Sequence changes in a 72-residue minibinder against a flavodoxin domain-containing protein

The target is a flavodoxin domain-containing protein from Actinomycetota.

Target sequence: MSLRILICFHSGEGQTAKVVDRMREVLEAAGCEVVVSQAGDDPSPEGFDGVIVGDSIHAGQHSRALKRWIARHGDALDASPVALFQVSLTSADSDEEHTAEAQQMVSRLLDATGLDPDLVAMFAGAIAFTRYGWLKRRMMAKIAAERTGGAEPDTSHDIEYTDWDEVEHFARDALAVFQHAG

Starting binder sequence: MFRSFHELALAILRAVKEAAVEALRRSDDDEERVEADVTHDGDVYRVRFTARRDPDGDIRIRDLAIARRRRR

In silico complex, binder last:
Amino acid sequence: MSLRILICFHSGEGQTAKVVDRMREVLEAAGCEVVVSQAGDDPSPEGFDGVIVGDSIHAGQHSRALKRWIARHGDALDASPVALFQVSLTSADSDEEHTAEAQQMVSRLLDATGLDPDLVAMFAGAIAFTRYGWLKRRMMAKIAAERTGGAEPDTSHDIEYTDWDEVEHFARDALAVFQHAG
Amino acid sequence: MFRSFHELALAILRAVKEAAVEALRRSDDDEERVEADVTHDGDVYRVRFTARRDPDGDIRIRDLAIARRRRR
Repeated sequence: MSLRILICFHSGEGQTAKVVDRMREVLEAAGCEVVVSQAGDDPSPEGFDGVIVGDSIHAGQHSRALKRWIARHGDALDASPVALFQVSLTSADSDEEHTAEAQQMVSRLLDATGLDPDLVAMFAGAIAFTRYGWLKRRMMAKIAAERTGGAEPDTSHDIEYTDWDEVEHFARDALAVFQHAG
Repeated sequence: MFRSFHELALAILRAVKEAAVEALRRSDDDEERVEADVTHDGDVYRVRFTARRDPDGDIRIRDLAIARRRRR
């Protein structure tokens, strides 16, 4: 039996959209009907067997568009199985404090919106050097160097921290949750 | 699952730290994928993450995922 799944997300620099595309591929290969929509387009979660909600972190916060979408559709989301994912550099290679910070960002979202997911994941993102002007590129290169012990990266290419096997695993876990709901 | 995610997050942080130390102590590699169950307020959660020991010996975490396993 084919499930109908909504993926609703917000992406600032494009990495969350790539994560969503990979999830869609996995779910469609498993026989699901998948609808992908950005939160700003205000899709209705009604009529789906499961909902995947995704966001990227900017300046330590979830997007306003996603928070508004969750709040608007609270009743439908409460009636649905939900998987949430969050994409941030904090999750790329974190000590204890950064791991706690990533969890706190999730906590603040859930407190602010009332969302009650069955599955939560905190994925590493990317540094989109090729989209930056020279000043932001220089600043981000120093941040990236700190993560690798001081060696500055080649900023002519983007840096990908995302572990695509874990993104695919999350999609399969979400499907399992949705299949057993109800 | 998440009426008190903050409290759950604290329990998960402790469990992640303990499981990462143990997994890397038993491993010949500097990186391990780790799964563990965490009990909190009578519910069981499956936690999945990647643990890595950096060159300075500090433990690093990525791709933390949390799923409710049992609540009936």

All structures here are computer models, and the effects on binding are predictions obtained by scoring those modelled interfaces, not measurements.

Trial 1. Arg33His/Ile61Leu, made in the starting design, which serves as the first reference, is predicted to weaken binding. Arg33, on the binder's first strand, forms salt bridges with target Asp163, Asp165 and Glu166; His33 keeps only a hydrogen bond to Glu166. Ile61, on the third strand, pairs backbone to backbone with target Ser94, whereas Leu61 merely grazes Ser94 and Thr99. The pose also shifts: binder Phe5 gains contact with target Val120 and Met122, but the backbone hydrogen bonds of Met1 to Asp116 and Ala9 to Gln103 disappear. A likely factor is the weaker positive charge of histidine beside three acidic residues, though the two changes are not separated. The reference is unchanged.

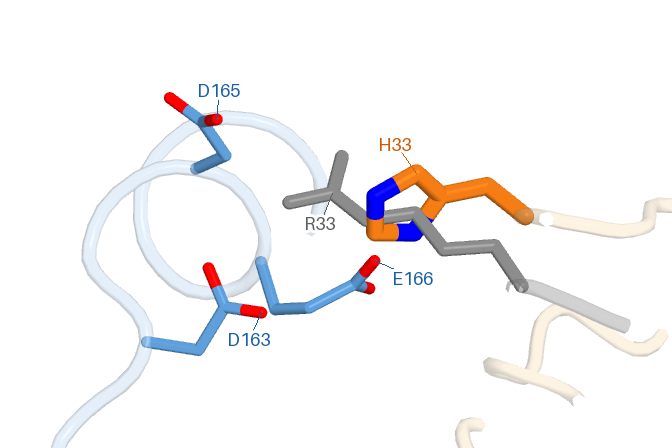
Close-up of Arg33His with target Asp163, Asp165 and Glu166; the old side chain is gray, the new one orange and the target's residues blue. The close-ups each come from a single predicted structure, whose polar contacts are dashed; the discussion ignores those that don't recur across predictions.

Trial 2. With Arg48His/Asp63Arg/Ile66Leu, binding is predicted to weaken severely, and the model no longer settles on a reliable pose. In the reference, Arg48 on the second strand forms a salt bridge with target Glu166 and lies against His169. Asp63 on the third strand hydrogen-bonds through its side chain to the backbone of Ala124, although it also sits near the like-charged Asp163. Ile66 pairs its backbone with Val120 and its side chain rests on Met122. Without a dependable pose, no new contacts can be read, and the contacts do not show which of the three changes matters most. The reference stays as it is.

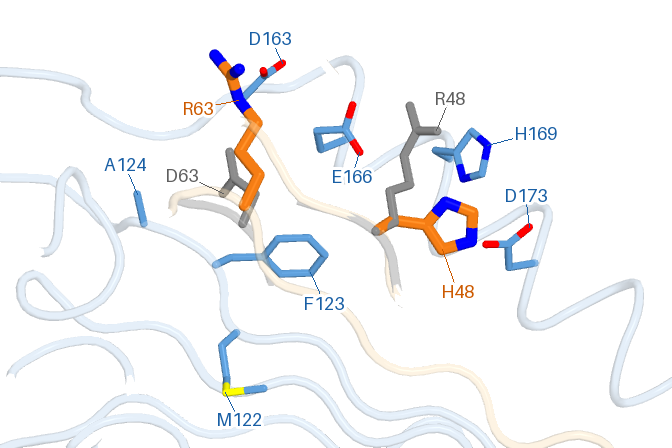
Close-up of Asp63Arg and Arg48His, laid onto the earlier design's pose, with target residues including Ala124, Asp163, Glu166 and His169.

Trial 3. Arg48Gln/Arg60Gln is also predicted to weaken binding by a large margin, again without a trustworthy pose. Arg48 is the partner of target Glu166 and His169 described above. Arg60, at the start of the third strand's contacts, lies along target Asp93, Ser94 and Asp95. Glutamine is polar but uncharged, so a plausible reason is the loss of two positive charges facing acidic residues; the trial cannot divide the effect between them. Neither change is kept.

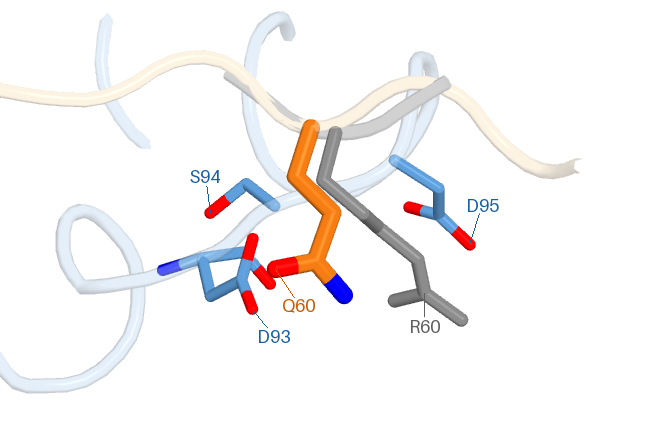
Close-up of Arg60Gln, laid onto the earlier design's pose, with target Asp93, Ser94 and Asp95.

Trial 4. Arg33Leu/Arg48His/Arg52Thr replaces three arginines, and the prediction is a severe weakening of binding. Each arginine has an acidic partner in the reference: Arg33 has Asp163, Asp165 and Glu166, Arg48 has Glu166, and Arg52, also on the second strand, has Asp93. The variant's pose is too uncertain to show what replaces these salt bridges. Leucine and threonine carry no charge and histidine is at most weakly charged, so lost charge pairing probably contributes. The reference remains the starting design.

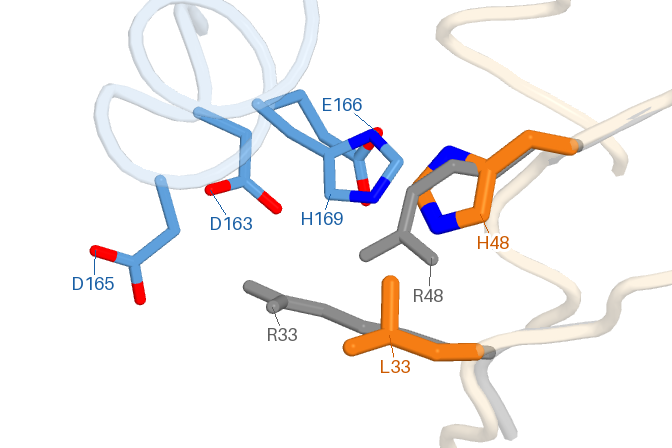
Close-up of Arg48His and Arg33Leu with target Asp163, Asp165, Glu166 and His169.

Trial 5. Ile61Val/Asp63Val is predicted to strengthen binding, and both changes are carried into a new reference. Val61 gives up the backbone pairing with target Ser94 and only skims Thr99. Val63 loses the hydrogen bond to the Ala124 backbone and lightly meets Thr99, Gln103 and Met122. Elsewhere, binder Arg33 and Arg48 now lie against Glu166 and Arg62 hydrogen-bonds to the backbone of Ser91, while Ala9 loses its bond to Gln103 and Leu13 draws away from Glu96 and Thr99. One reasonable inference is that removing Asp63's negative charge relieves repulsion from target Asp163, but the share owed to Val61 is unknown.

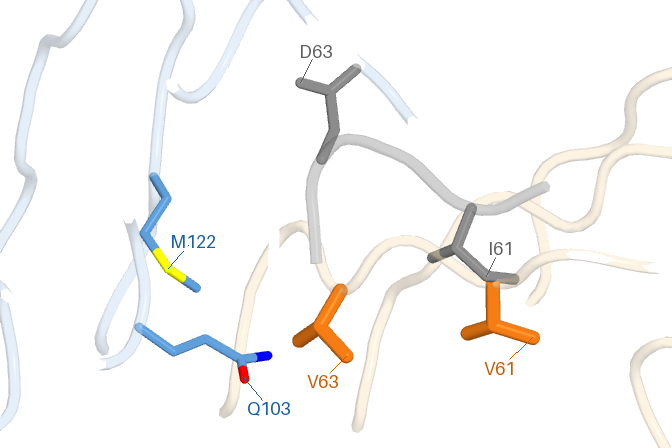
Close-up of Asp63Val and Ile61Val, with the old binder laid onto the new pose, near target Gln103 and Met122.

Trial 6. Arg72Glu, a charge reversal at the binder's last residue, is predicted to leave binding about the same. Neither Arg72 nor Glu72 holds a steady contact with the target, which fits the small effect. The model does show some new contacts elsewhere, including a salt bridge from binder Arg46 to target Asp173 and a backbone hydrogen bond from Val61 to Thr99, without a clear gain. The change is not adopted.

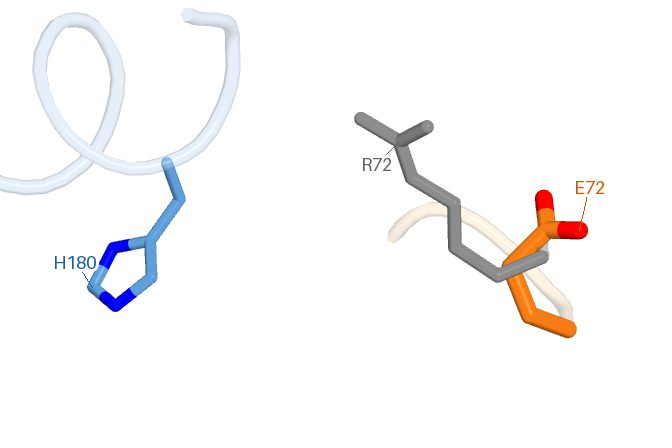
Close-up of Arg72Glu with target His180.

Trial 7. Met1Gln makes little difference to predicted binding. Met1 sits in the loop before the first helix and rests on target Asp116; Gln1 touches the same residue only lightly. This is a small contact to lose, so a near-neutral result is unsurprising. Met1 stays in the reference.

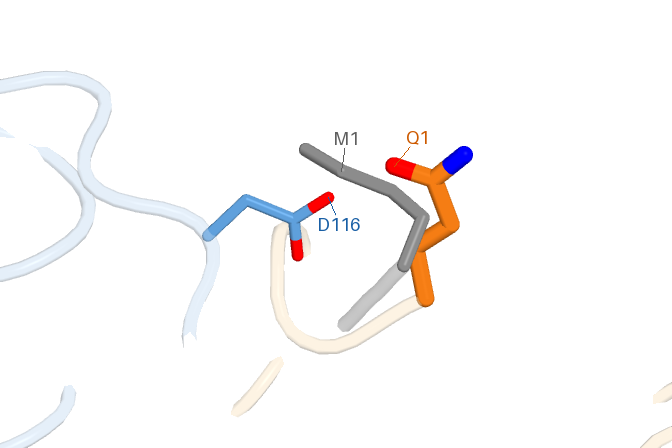
Close-up of Met1Gln with target Asp116.

Trial 8. For Phe5Leu/Arg68Asn, the prediction is weaker binding. Phe5, on the first helix, fills a patch made by target Gln103, Val106, Ser107 and Leu110, while the smaller Leu5 only brushes Ser107. Arg68, on the third strand, forms salt bridges with Asp116 and Asp118; Asn68 loses both but keeps its backbone pairing with Asp118. New contacts from Leu13, Val61 and Val63 to Thr99 do not make up the difference. The likely cost is reduced hydrophobic coverage, lost charge pairing, or both. The reference does not change.

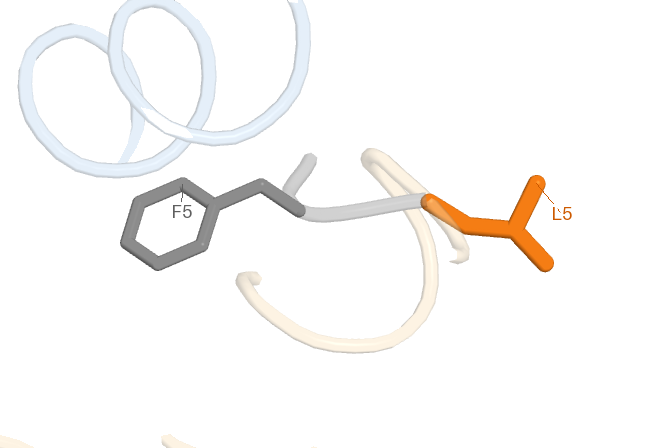
Close-up of Phe5Leu, with the old binder laid onto the new pose; no target residue is close enough to be drawn.

Trial 9. Glu35Leu/Leu64Met is predicted to bind about as well as the reference. Glu35, on the first strand, only grazes target His169, and Leu35 has no steady contact. Met64, on the third strand, preserves what Leu64 does: its backbone pairs with Met122 and its side chain lies against Glu166. Leucine and methionine are both flexible and hydrophobic, which suits this like-for-like result. Contacts gained by Leu13 and Arg52 are offset by others lost at Phe2 and Arg33. Neither change is kept.

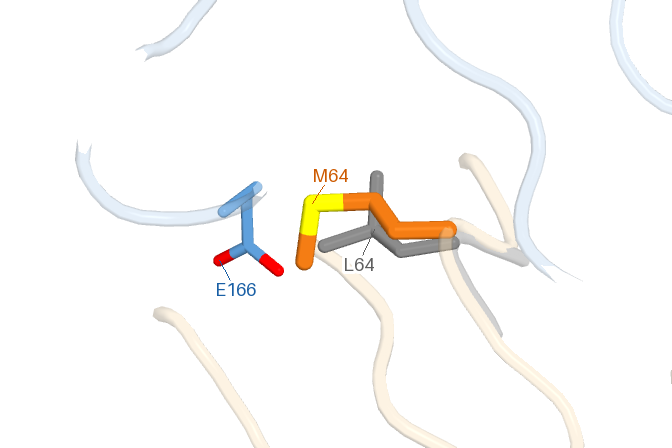
Close-up of Leu64Met with target Glu166.

Trial 10. Val63Arg/Leu64Ile is predicted to weaken binding drastically, and the modelled pose is unreliable. Val63 lightly meets target Thr99, Gln103 and Met122, and Leu64 contributes the Met122 backbone pairing and the contact with Glu166. As in trial 2, arginine at position 63 accompanies a collapse of the predicted interface. A long, charged side chain may fit poorly where a small hydrophobic one is accepted, but other changes are present both times. The reference keeps Val63 and Leu64.

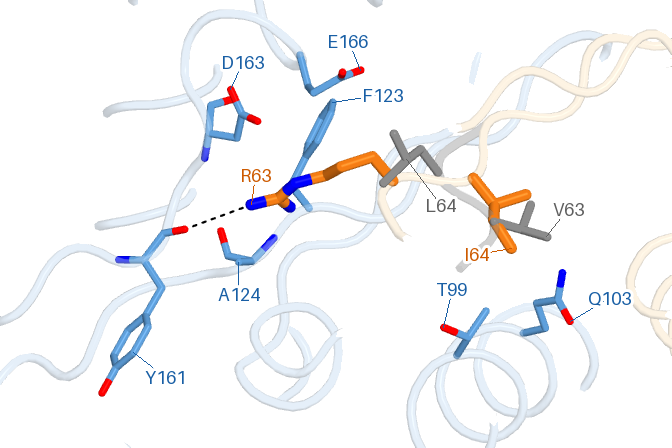
Close-up of Leu64Ile and Val63Arg with target residues including Thr99, Gln103, Asp163 and Glu166.

Trial 11. Arg33Lys/Ala67Lys is predicted to improve binding, and both lysines enter the reference. Lys33 reproduces the contacts of Arg33, with salt bridges to target Asp163 and Glu166. The visible difference is on the third strand: Ala67 scarcely reaches Asp118 and Leu119, whereas Lys67 lies against Leu119, Asp173 and Val177 and forms a salt bridge with Asp173. The improvement therefore probably owes more to Lys67, whose long chain can cover hydrophobic residues and still place its charge near an acid, although the two changes are not tested apart.

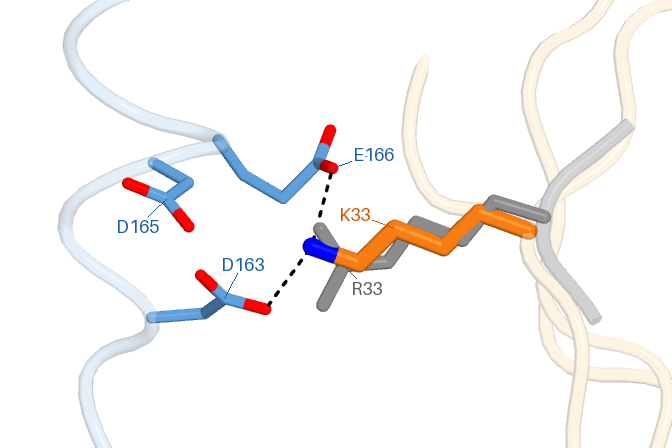
Close-up of Arg33Lys with target Asp163, Asp165 and Glu166.

Trial 12. Phe2Leu/Lys17His has almost no predicted effect on binding. Phe2, in the opening loop, rests on target Pro117 and Val120 and makes a backbone hydrogen bond to Asp116; Leu2 shifts to Gly114 instead. Lys17, on the first helix, loses its salt bridge with Glu96 when it becomes histidine, which finds no steady partner. These contacts seem to contribute little overall, or their losses are balanced by something the contacts do not reveal. The reference is retained.

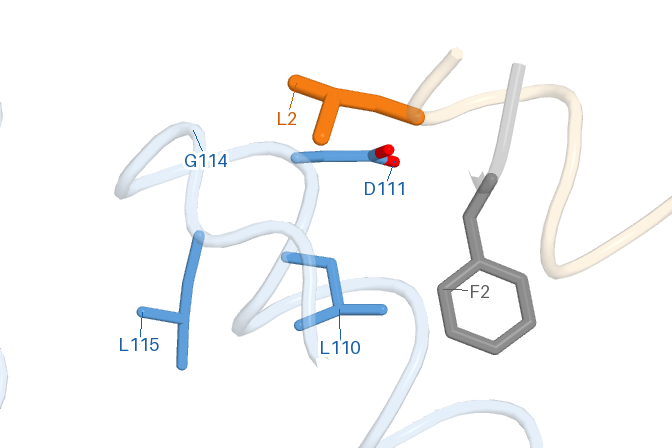
Close-up of Phe2Leu, with the old binder laid onto the new pose, near target Leu110, Asp111, Gly114 and Leu115.

Trial 13. Arg48His/Arg68Lys/Arg71Trp is predicted to weaken binding. His48 still lies against target Glu166 and His169, but a hydrogen bond to Glu166 replaces the salt bridge. Lys68 keeps its salt bridge with Asp116 and its hydrogen bond to the Pro117 backbone, yet loses the salt bridge with Asp118. Position 71, near the binder's end, has no steady contact with either residue. Weaker charge pairing at positions 48 and 68 is the likeliest explanation, without a way to apportion it. All three arginines stay.

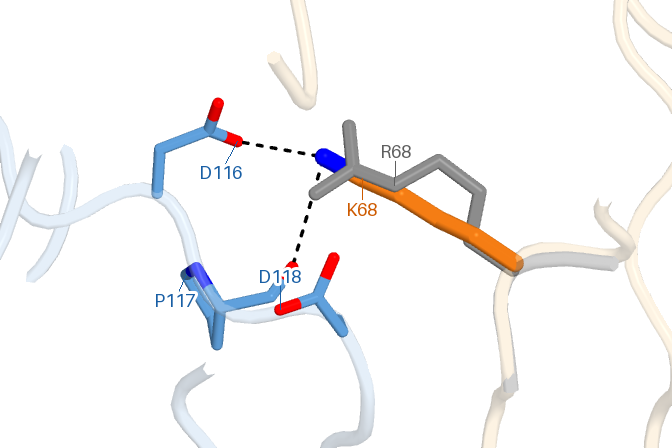
Close-up of Arg68Lys with target Asp116, Pro117 and Asp118.

Trial 14. Ala9Pro/Lys17Leu is another pair predicted to weaken binding. Ala9, on the first helix, sits against target Gln103, and Pro9 loses that contact. Leu17 cannot form the Lys17 salt bridge with Glu96. Phe2 also leaves Pro117 and Phe5 leaves Leu110, while Met1 gains contacts with Asp116 and Asp118. Proline disfavors the interior of a helix, so a disturbed first helix is a plausible cause, but the pair is not separated. The reference is unaltered.

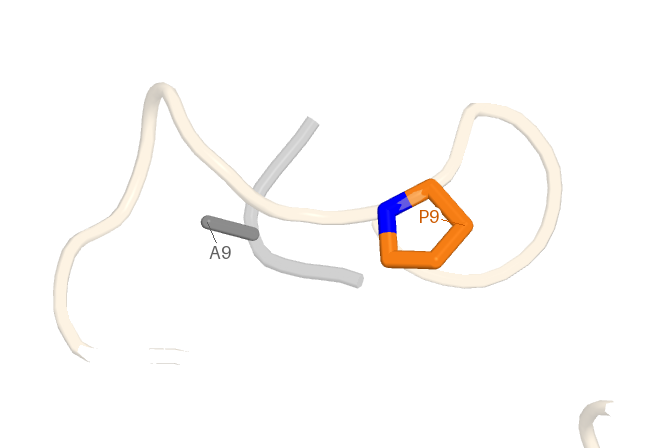
Close-up of Ala9Pro, with the old binder laid onto the new pose; no target residue is close enough to be drawn.

Trial 15. Arg62Ser, a single change on the third strand, is predicted to strengthen binding and is carried forward. Arg62 hydrogen-bonds to the backbone of target Ser91 and lies against Ser94. Ser62 keeps the Ser94 contact and exchanges the other for a hydrogen bond to Thr99. Next to it, Val61 gains backbone pairing with Glu96 and packs against it. The smaller polar side chain may let this stretch of strand sit closer to the target.

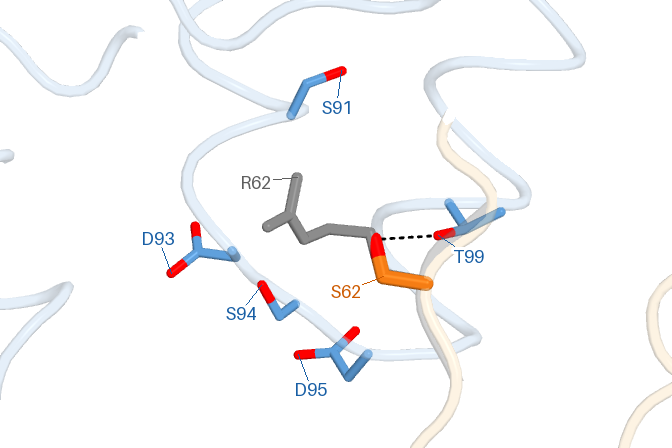
Close-up of Arg62Ser with target Ser91, Asp93, Ser94, Asp95 and Thr99.

Trial 16. Phe2Gly/Ile12Val/Val16Ile is predicted to strengthen binding, and all three changes are adopted. Gly2 has no steady target contact, so the Phe2 contacts with Asp116, Pro117 and Val120 are gone. Met1 takes over much of this area, meeting Pro117, Asp118 and Leu119. Positions 12 and 16, on the first helix, have no steady target contact before or after. Glycine's small size may make room for Met1, but the contacts cannot rule out a contribution from the helix changes.

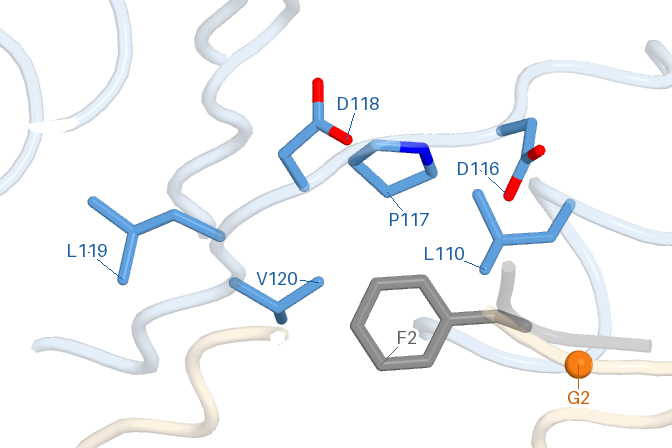
Close-up of Phe2Gly with target Leu110, Asp116, Pro117, Asp118, Leu119 and Val120.

The last reference is the best design overall, and it is predicted to bind far more strongly than the starting design. It carries Phe2Gly, Ile12Val, Val16Ile, Arg33Lys, Ile61Val, Arg62Ser, Asp63Val and Ala67Lys.

Final binder sequence: MGRSFHELALAVLRAIKEAAVEALRRSDDDEEKVEADVTHDGDVYRVRFTARRDPDGDIRVSVLAIKRRRRR

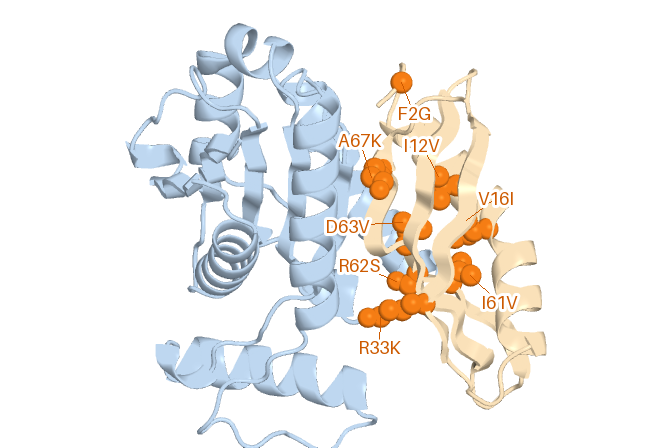
The whole final complex, with the target pale blue, the binder pale orange and the side chains that differ from the start shown as orange spheres.

Taken together, the predictions favor a binder that answers this target's acidic residues with positive charge. Position 33 wants arginine or lysine facing Asp163 and Glu166, and position 48 wants arginine facing Glu166: histidine or glutamine there appears only in weakened variants, though always with other changes. Arginine at 68, between Asp116 and Asp118, looks preferable to asparagine or lysine, and lysine at 67 appears useful beside Asp173; both readings come from combined changes. Arginines at 52 and 60 are best kept, on thinner evidence.

The first helix appears to need a large aromatic residue at position 5, against Gln103, Val106, Ser107 and Leu110, and no proline at position 9. On the third strand, valine suits position 63, where arginine is best avoided, and serine at 62 has the clearest support because it was changed alone. The backbone pairing of this strand with Glu96, Met122, Val120 and Asp118 runs through the final model and is worth preserving. Positions 1 and 72 tolerate the single substitutions tried, so they offer less leverage than the charged and buried contacts.